Client: My target is an SKP1 component dimerisation domain-containing protein from Asparagus officinalis, possibly just one domain of it: MLRTKDNKLVEMEEGAAKLSGVLRRQIEEGFVGVAIPVDVKKKTLKRVRVYCDVHSPWAAWCEEVKKGFDDELAETFSFDIRFFMFQAAICLEITGLVDLLGETLAAKMSGKSVDELLTMIKEDNELTPEEEEQVIKDLQRIVG

The starting binder is this nanobody: EVQLVESGGGLVQAGGSLRLSCVASGIILDLDMVAWYRQPPGNERDWVATIFGRLSYSADSVKGRFTVSRDNAKNTLYLQMNSLEPEDTATYYCWDALNRIWGQGTLVTVSS

Structure prediction before any mutation:
């Protein structure tokens, strides 16, 4: 059980959760019976959970399905969803997801200013000042 | 709050066709992974087909006979079943990976 940044609960299988370096360490250190706090909103965490479920060692998916899922995620999801999943992947240390999204986000962001990208994100998402500052930092890091 | 409701099941002769529907309420099916599973009488649930984005995949046992599709305007997942065999007799369930929810199922009986 995970407690989100917006104070909601998300269930996650242990095998899927261990794809996250952060969650793997907490599970191995014996955090039990209480919701593990994560600095990710529920909406984004549920999408990251789907990625982790697909790539879990307990999943029965063949490599073709996993590759197809990754390709659709990298190419078809909207910019804001992919960006927030990328932030969450970095925060949670999910290297496969970081690698998957980082290259395609950089290509999608090419030719756009940080201000333009921030505006695109804020159209559908309400951000606190702290969240906005972090988004700006992460956008600058990707754009270079 | 969030529900998936399957329909379209029934009795059909071997070699026949049937189209199942799964209507979502309380959520909007999006680019996420959505799937059909089936549970034959007295057996475990087996994966049948998955759709995500523009791509679909199906189990070898139904490949070429079953097609999964989605109508986002109607918030509905479909399973078109052709060339049905008695071994396809099962309760069919839809599954939404984003919310980890199952429908209640619709029974398909294929007679010889």
């Amino acid at each position: 059980m995970l407690r989100t940044k917006d104070n909601k609960l998300v269930e996650m299988e242990e095998g899927a959760a261990k794809l996250s370096g952060v969650l793997r360490r907490q599970i191995e250190e014996g955090f039990v019976g209480v919701a593990i706090p994560v600095d990710v909103k529920k909406k984004t965490l549920k999408r990251v959970r789907v990625y982790c479920d697909v790539h879990s060692p307990w999943a029965a998916w063949c490599e073709e399905v996993k590759k197809g899922f990754d390709d659709e995620l990298a190419e078809t999801f909207s910019f804001d969803i992919r960006f927030f999943m990328f932030q969450a992947a970095i925060c949670l240390e999910i290297t496969g997801l970081v690698d998957l999204l980082g290259e395609t986000l950089a290509a999608k962001m090419s030719g756009k200013s940080v201000d333009e990208l921030l505006t695109m994100i804020k159209e559908d998402n309400e951000l606190t000042p702290e969240e906005e500052e972090q988004v700006i930092k992460d956008l600058q890091r990707i754009v270079g | 709050e969030v529900q998936l409701v399957e329909s379209g099941g029934g009795l059909v002769q071997a070699g026949g066709s049937l189209r199942l529907s799964c209507v979502a309420s309380g959520i909007i099916l999006d680019l996420d992974m959505v799937a059909w599973y089936r549970q034959p009488p007295g057996n475990e649930r087996d994966w049948v087909a998955t759709i995500f984005g523009r791509l679909s995949y199906s189990a070898d046992s139904v490949k070429g006979r079953f097609t999964v599709s989605r109508d986002n305007a109607k918030n509905t997942l479909y399973l078109q079943m052709n060339s049905l065999e008695p071994e396809d007799t099962a309760t069919y369930y839809c599954w939404d990976a984003l919310n980890r929810i199952w429908g209640q199922g619709t029974l398909v009986t294929v007679s010889s």

Where do they meet?

Consultant: On a mostly helical surface, where the target's Val50, Val54, Trp61, Val65, Phe69 and Phe77 lie among charged residues such as Lys46, Arg47 and Glu72. Numbering runs sequentially along each chain, without an antibody scheme. All structures and outcomes here are computed predictions, with no laboratory measurement behind them.

Client: The first step is D32S+A97M. Binder Asp32 grazes target Arg47, and Ala97 rests on target Val50. Which way does affinity move?

Consultant: It is predicted to stay put, so the starting design remains the current lead. Met97 additionally reaches target Asp53 and Val54, while Ser32 has no lasting contact.

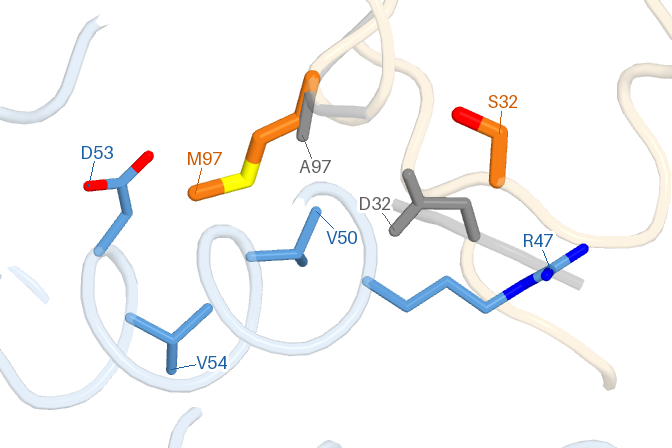
D32S+A97M, with old side chains gray, new ones orange, and target Arg47, Val50, Asp53 and Val54 blue. Dashes in these pictures mark polar contacts in a single prediction; the text follows the consensus of the predictions, so the two can differ.

Client: Binder Phe52 lies against target Val65, Gly68, Phe69 and Glu72, and Leu55 against Gly68 and Glu72. How would F52H+L55P fare?

Consultant: Likely worse than the current lead. His52 keeps only Phe69 and Glu72, and Pro55 disengages. Lost hydrophobic coverage or proline's backbone constraint could be responsible.

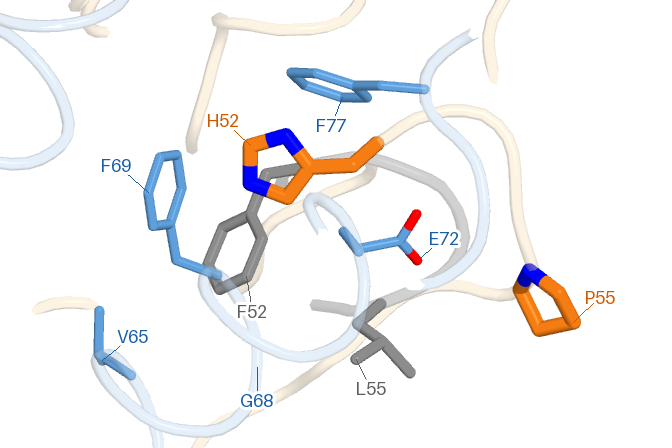
F52H+L55P beside target Val65, Gly68, Phe69 and Glu72.

Client: Binder Leu31 leans on target Phe77. Does L31Y improve binding?

Consultant: Yes, in the prediction, and it joins the current lead. Tyr31 keeps Phe77, reaches target Ile81 and hydrogen-bonds through its backbone to target Arg47. The larger side chain probably covers this hydrophobic patch better.

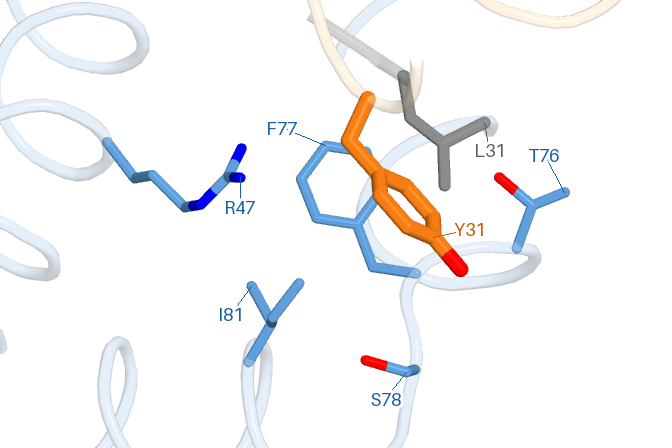
L31Y beside target Arg47, Phe77 and Ile81.

Client: Binder Arg54 forms salt bridges with target Glu72 and Glu75, plus a backbone hydrogen bond to Glu72. How would you categorise R54K?

Consultant: Affinity-neutral, as modelled, so arginine stays. Lys54 only brushes Glu72, suggesting that those bonds are dispensable, at least while the positive charge remains.

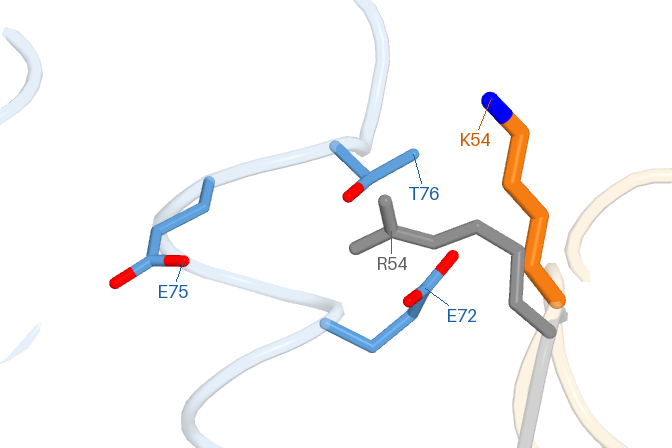
R54K beside target Glu72 and Glu75.

Client: Binder Gly53 just skims target Glu72. Where does G53N take affinity?

Consultant: Downward, by prediction. Asn53 hydrogen-bonds to target Glu72 and Thr76, but binder Arg54 loses its backbone bond and its bridge to Glu75. A side chain here may disturb the shape of CDR2.

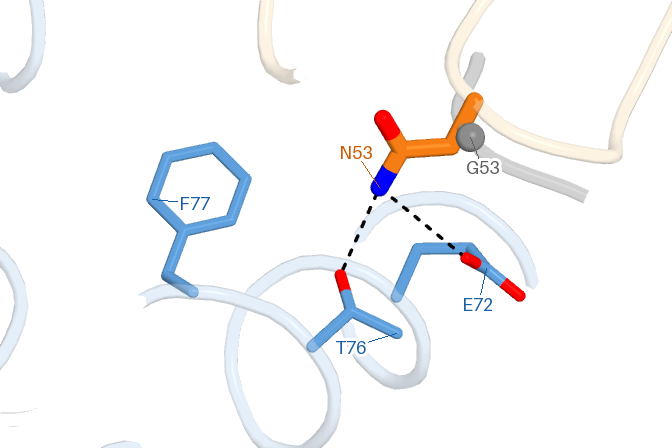
G53N beside target Glu72 and Thr76.

Client: Binder Leu98 nestles against target Lys46 and Arg47, its backbone bonding to Arg49. Binder Asn99 hydrogen-bonds to Lys46. How would L98F+N99Y compare?

Consultant: Likely far worse. Phe98 keeps those contacts and adds target Lys43, but Tyr99 loses the Lys46 bond, and binder Tyr31 its bond to Arg47. The bulky pair may shift the fit, though neither can be blamed separately.

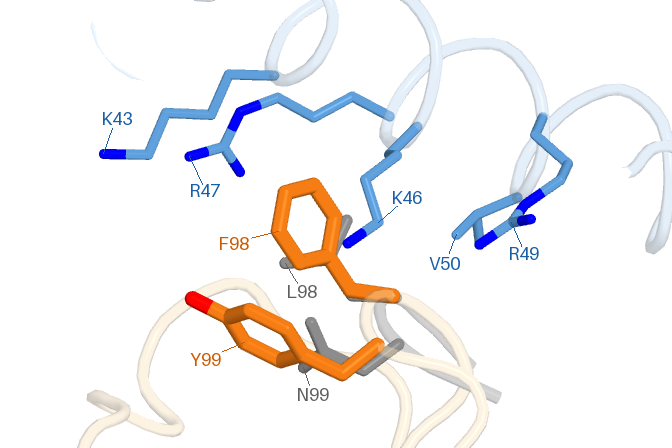
L98F+N99Y beside target Lys43, Lys46, Arg47 and Arg49.

Client: Does L98R, replacing that same leucine against target Lys46 and Arg47, improve binding?

Consultant: No, predicted binding is far worse, and the binder cannot be placed reliably. Adding positive charge beside two basic residues plausibly causes repulsion.

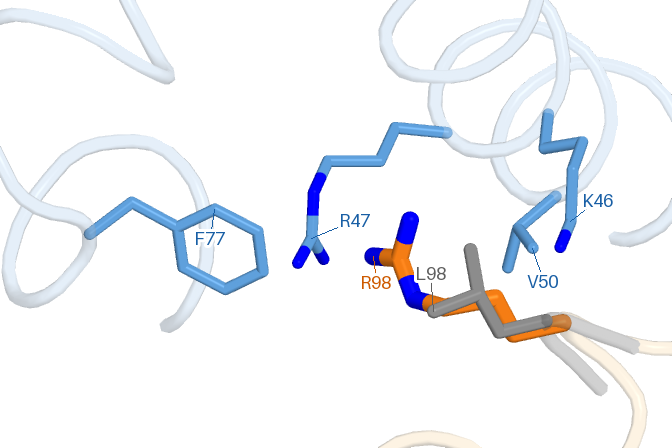
L98R overlaid on the earlier design's pose, beside target Lys46, Arg47 and Val50.

Client: Binder Tyr31 engages target Arg47, Phe77 and Ile81, while Asn99 bonds to target Lys46. What category fits Y31R+N99Y?

Consultant: Affinity-reducing, as computed. Arg31 keeps Phe77 and forms a salt bridge with target Glu72, but gives up Ile81 and the Arg47 bond. Tyr99 merely grazes target Lys46 and Arg49. The new bridge apparently cannot repay the losses.

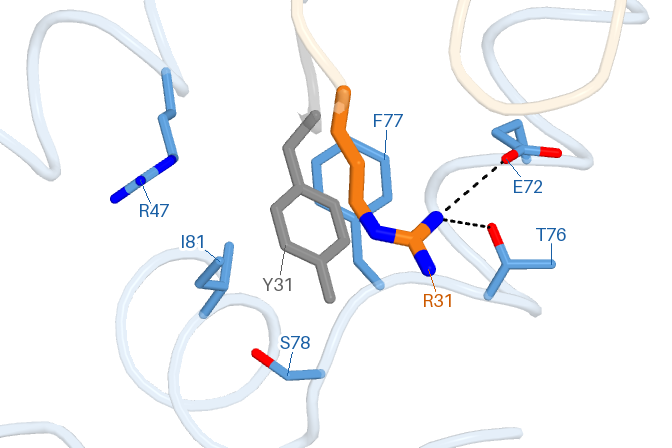
Y31R beside target Arg47, Glu72, Phe77 and Ile81.

Client: Binder Ser56 has no stable contact, and Tyr57 sits on target Glu64 and Val65. Which way does affinity go with S56T+Y57A?

Consultant: Upward, in the prediction, and both substitutions are carried forward. Thr56 only brushes Glu64, and Ala57 Val65, but binder Leu55 now meets Val65 and binder Trp95 meets target Trp61. Removing the ring may let neighbours settle closer, although the two effects are not separated.

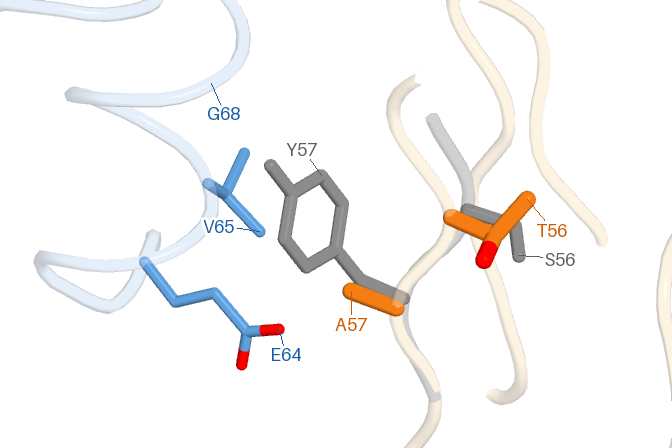
S56T+Y57A beside target Glu64, Val65 and Gly68.

Client: Were the binder to carry Y31V, replacing the tyrosine at target Arg47, Phe77 and Ile81, how would it fare?

Consultant: Likely worse than the current lead. Val31 makes only glancing contact with target Thr76 and Phe77, and seems too short to span the patch.

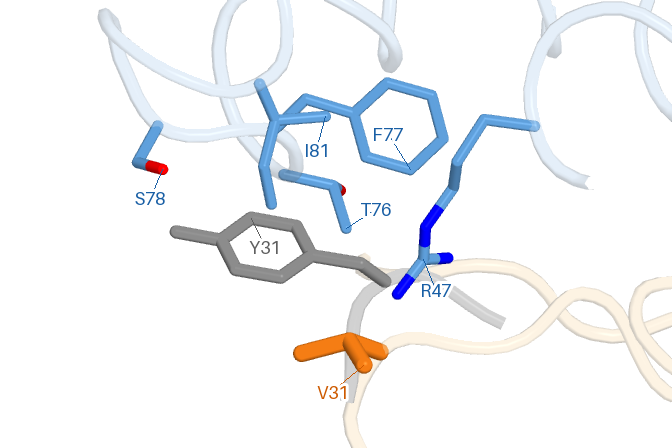
Y31V beside target Thr76, Phe77 and Ile81.

Client: Y31F keeps a ring where that tyrosine meets target Phe77 and Ile81. Does it improve binding?

Consultant: No, modelled binding worsens. Phe31 only skims target Arg47, Thr76 and Phe77. The hydroxyl may help position the ring, but the contacts don't show how, since tyrosine's bond to Arg47 uses its backbone.

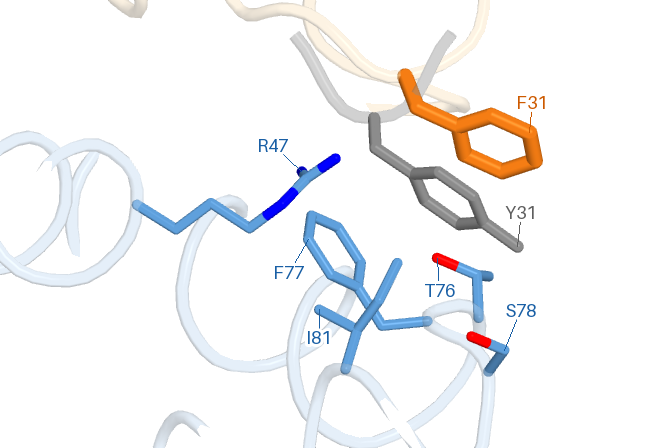
Y31F beside target Arg47, Thr76, Phe77 and Ile81.

Client: Binder Leu98 still contacts target Lys46, Arg47 and Arg49. How do you classify L98W?

Consultant: Strongly affinity-reducing, by prediction. Trp98 retains those partners and adds target Val50 and Phe77, so the contacts don't explain the drop. Its bulk may strain the fit.

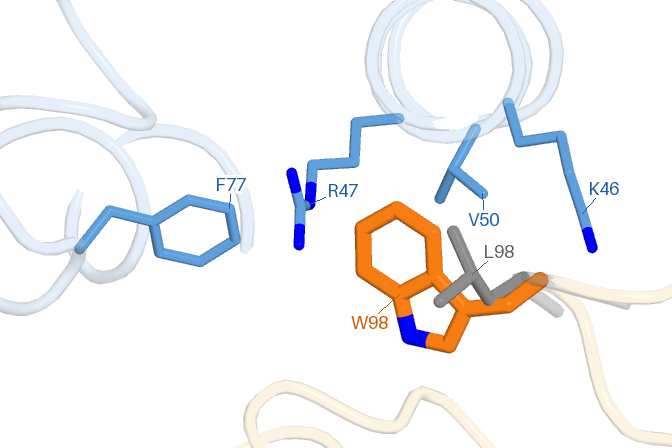
L98W beside target Lys46, Arg47, Val50 and Phe77.

Client: Binder Val34 has no persistent contact with the target. Where does affinity move with V34T?

Consultant: Upward, as computed, so Thr34 enters the current lead. It has no persistent contact either. An indirect effect on CDR1's shape is possible, but that is conjecture.

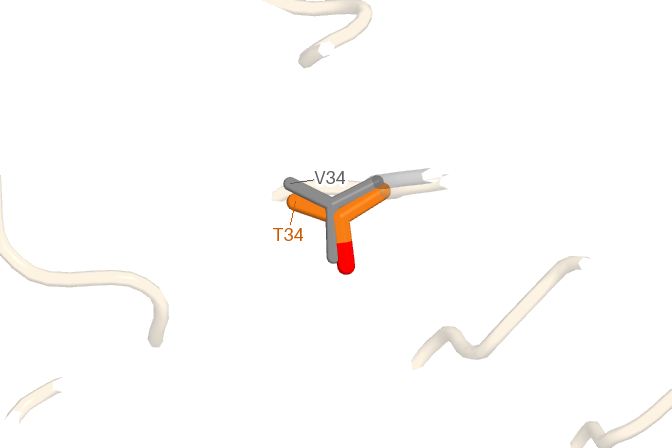
V34T, with no target residue near enough to draw.

Client: Binder Ala57 lightly touches target Glu64 and Val65. How would A57V do?

Consultant: Likely on par with the current lead, which keeps alanine. Val57 sits more fully on both residues, while binder Leu55 loses Val65, perhaps an even trade.

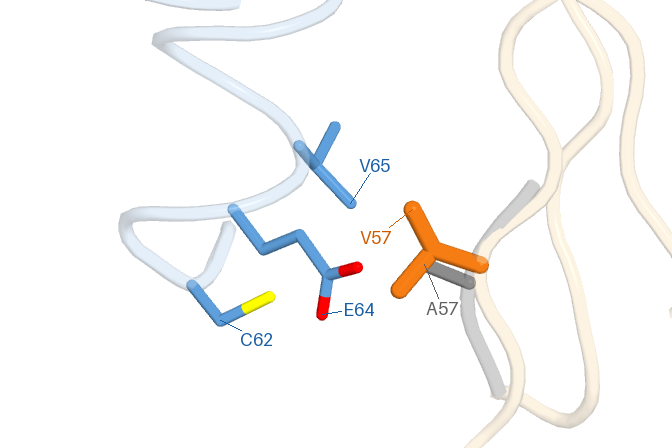
A57V beside target Glu64 and Val65.

Client: Binder Phe52 now covers target Phe69, Glu72 and Phe77, and Tyr31 still engages target Arg47, Phe77 and Ile81. Does Y31I+F52Q help binding?

Consultant: No, it is expected to be far weaker. Ile31 only grazes Arg47 and Phe77, while Gln52 loses Phe77. Removing both rings probably uncovers that patch, and new salt bridges elsewhere fail to compensate.

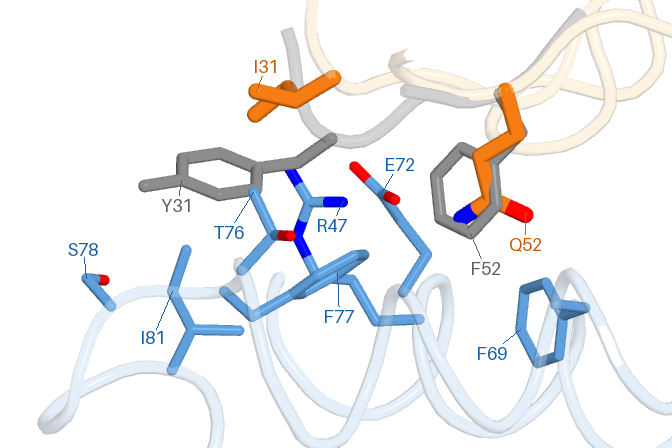
Y31I+F52Q beside target Arg47, Phe69, Glu72, Phe77 and Ile81.

Client: Binder Asn99 hydrogen-bonds to target Lys46. Which category does N99F fall into?

Consultant: Affinity-neutral, in the prediction, so asparagine stays. Phe99 scarcely meets Lys46, suggesting that the bond matters little. That hints that the earlier N99Y pairs suffered mainly at positions 98 and 31.

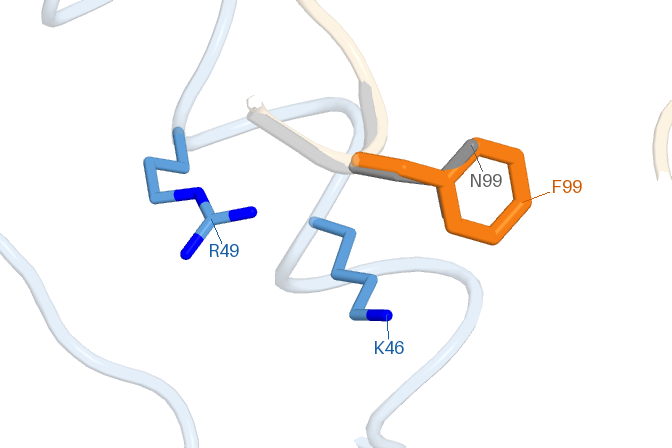
N99F beside target Lys46 and Arg49.

Client: Binder Gly53 skims target Glu72, and Leu98 contacts target Lys46, Arg47, Arg49 and now Val50. Which direction does affinity take with G53D+L98I?

Consultant: Downward, as modelled. Ile98 preserves leucine's contacts. Asp53 bonds to target Thr76 but puts negative charge against Glu72, and binder Arg54 loses its backbone bond. The resemblance to G53N points toward position 53, without clearing isoleucine.

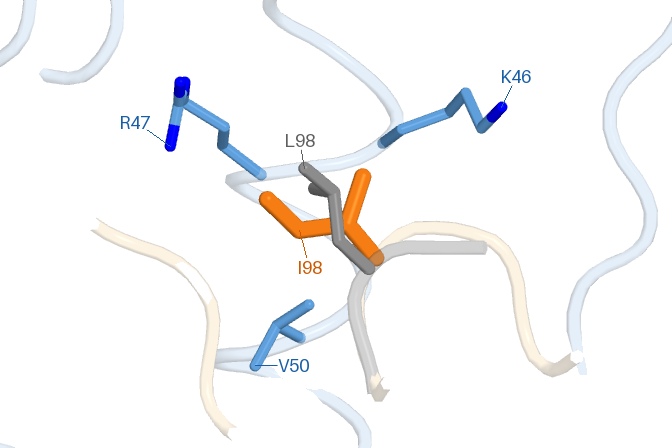
L98I beside target Lys46, Arg47 and Val50.

Client: Binder Met33 is tucked against target Val54, Trp61 and Phe69. How would a binder with M33Y fare?

Consultant: Likely far worse. Tyr33 has the same partners, but binder Trp95 loses target Trp61, and binder Leu98 loses target Val50. A rigid ring may wedge apart surfaces that flexible methionine lets close.

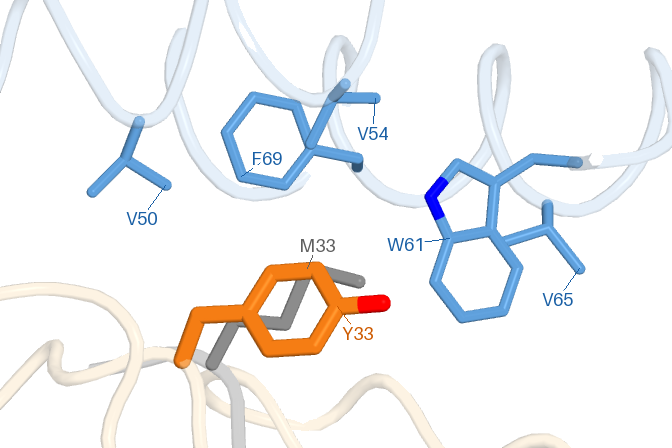
M33Y beside target Val50, Val54, Trp61 and Phe69.

Client: Which design comes out best overall?

Consultant: The one carrying L31Y+V34T+S56T+Y57A, predicted to bind far better than the start, with a confidently modelled interface: EVQLVESGGGLVQAGGSLRLSCVASGIILDYDMTAWYRQPPGNERDWVATIFGRLTASADSVKGRFTVSRDNAKNTLYLQMNSLEPEDTATYYCWDALNRIWGQGTLVTVSS

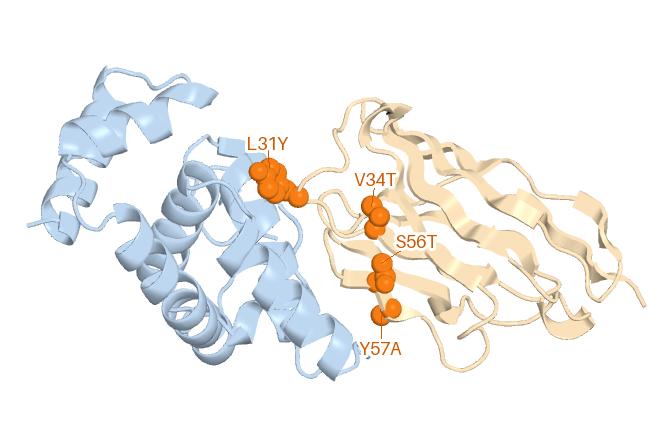
The final complex, with the target pale blue, the binder pale orange and the side chains of L31Y+V34T+S56T+Y57A as orange spheres.

Client: So what does this target want from a binder?

Consultant: The predictions favor closely fitted, largely hydrophobic side chains at binder positions 31, 33, 52 and 98. Tyrosine at 31 covers target Phe77 and Ile81, where even phenylalanine falls short. Flexible methionine suits 33, against target Val54, Trp61 and Phe69. Leucine suits 98, beside target Lys46, Arg47 and Val50. Phenylalanine appears preferred at 52, over target Phe69 and Phe77, though that evidence comes only from paired substitutions.

Around that core, they favor threonine at 34, and threonine at 56 together with a small residue at 57. Position 54 tolerates lysine, and 99 phenylalanine. They argue against tyrosine at 33, large rings or positive charge at 98, and replacing Gly53 with asparagine or, probably, aspartate. Extra contacts alone do not reliably raise predicted affinity.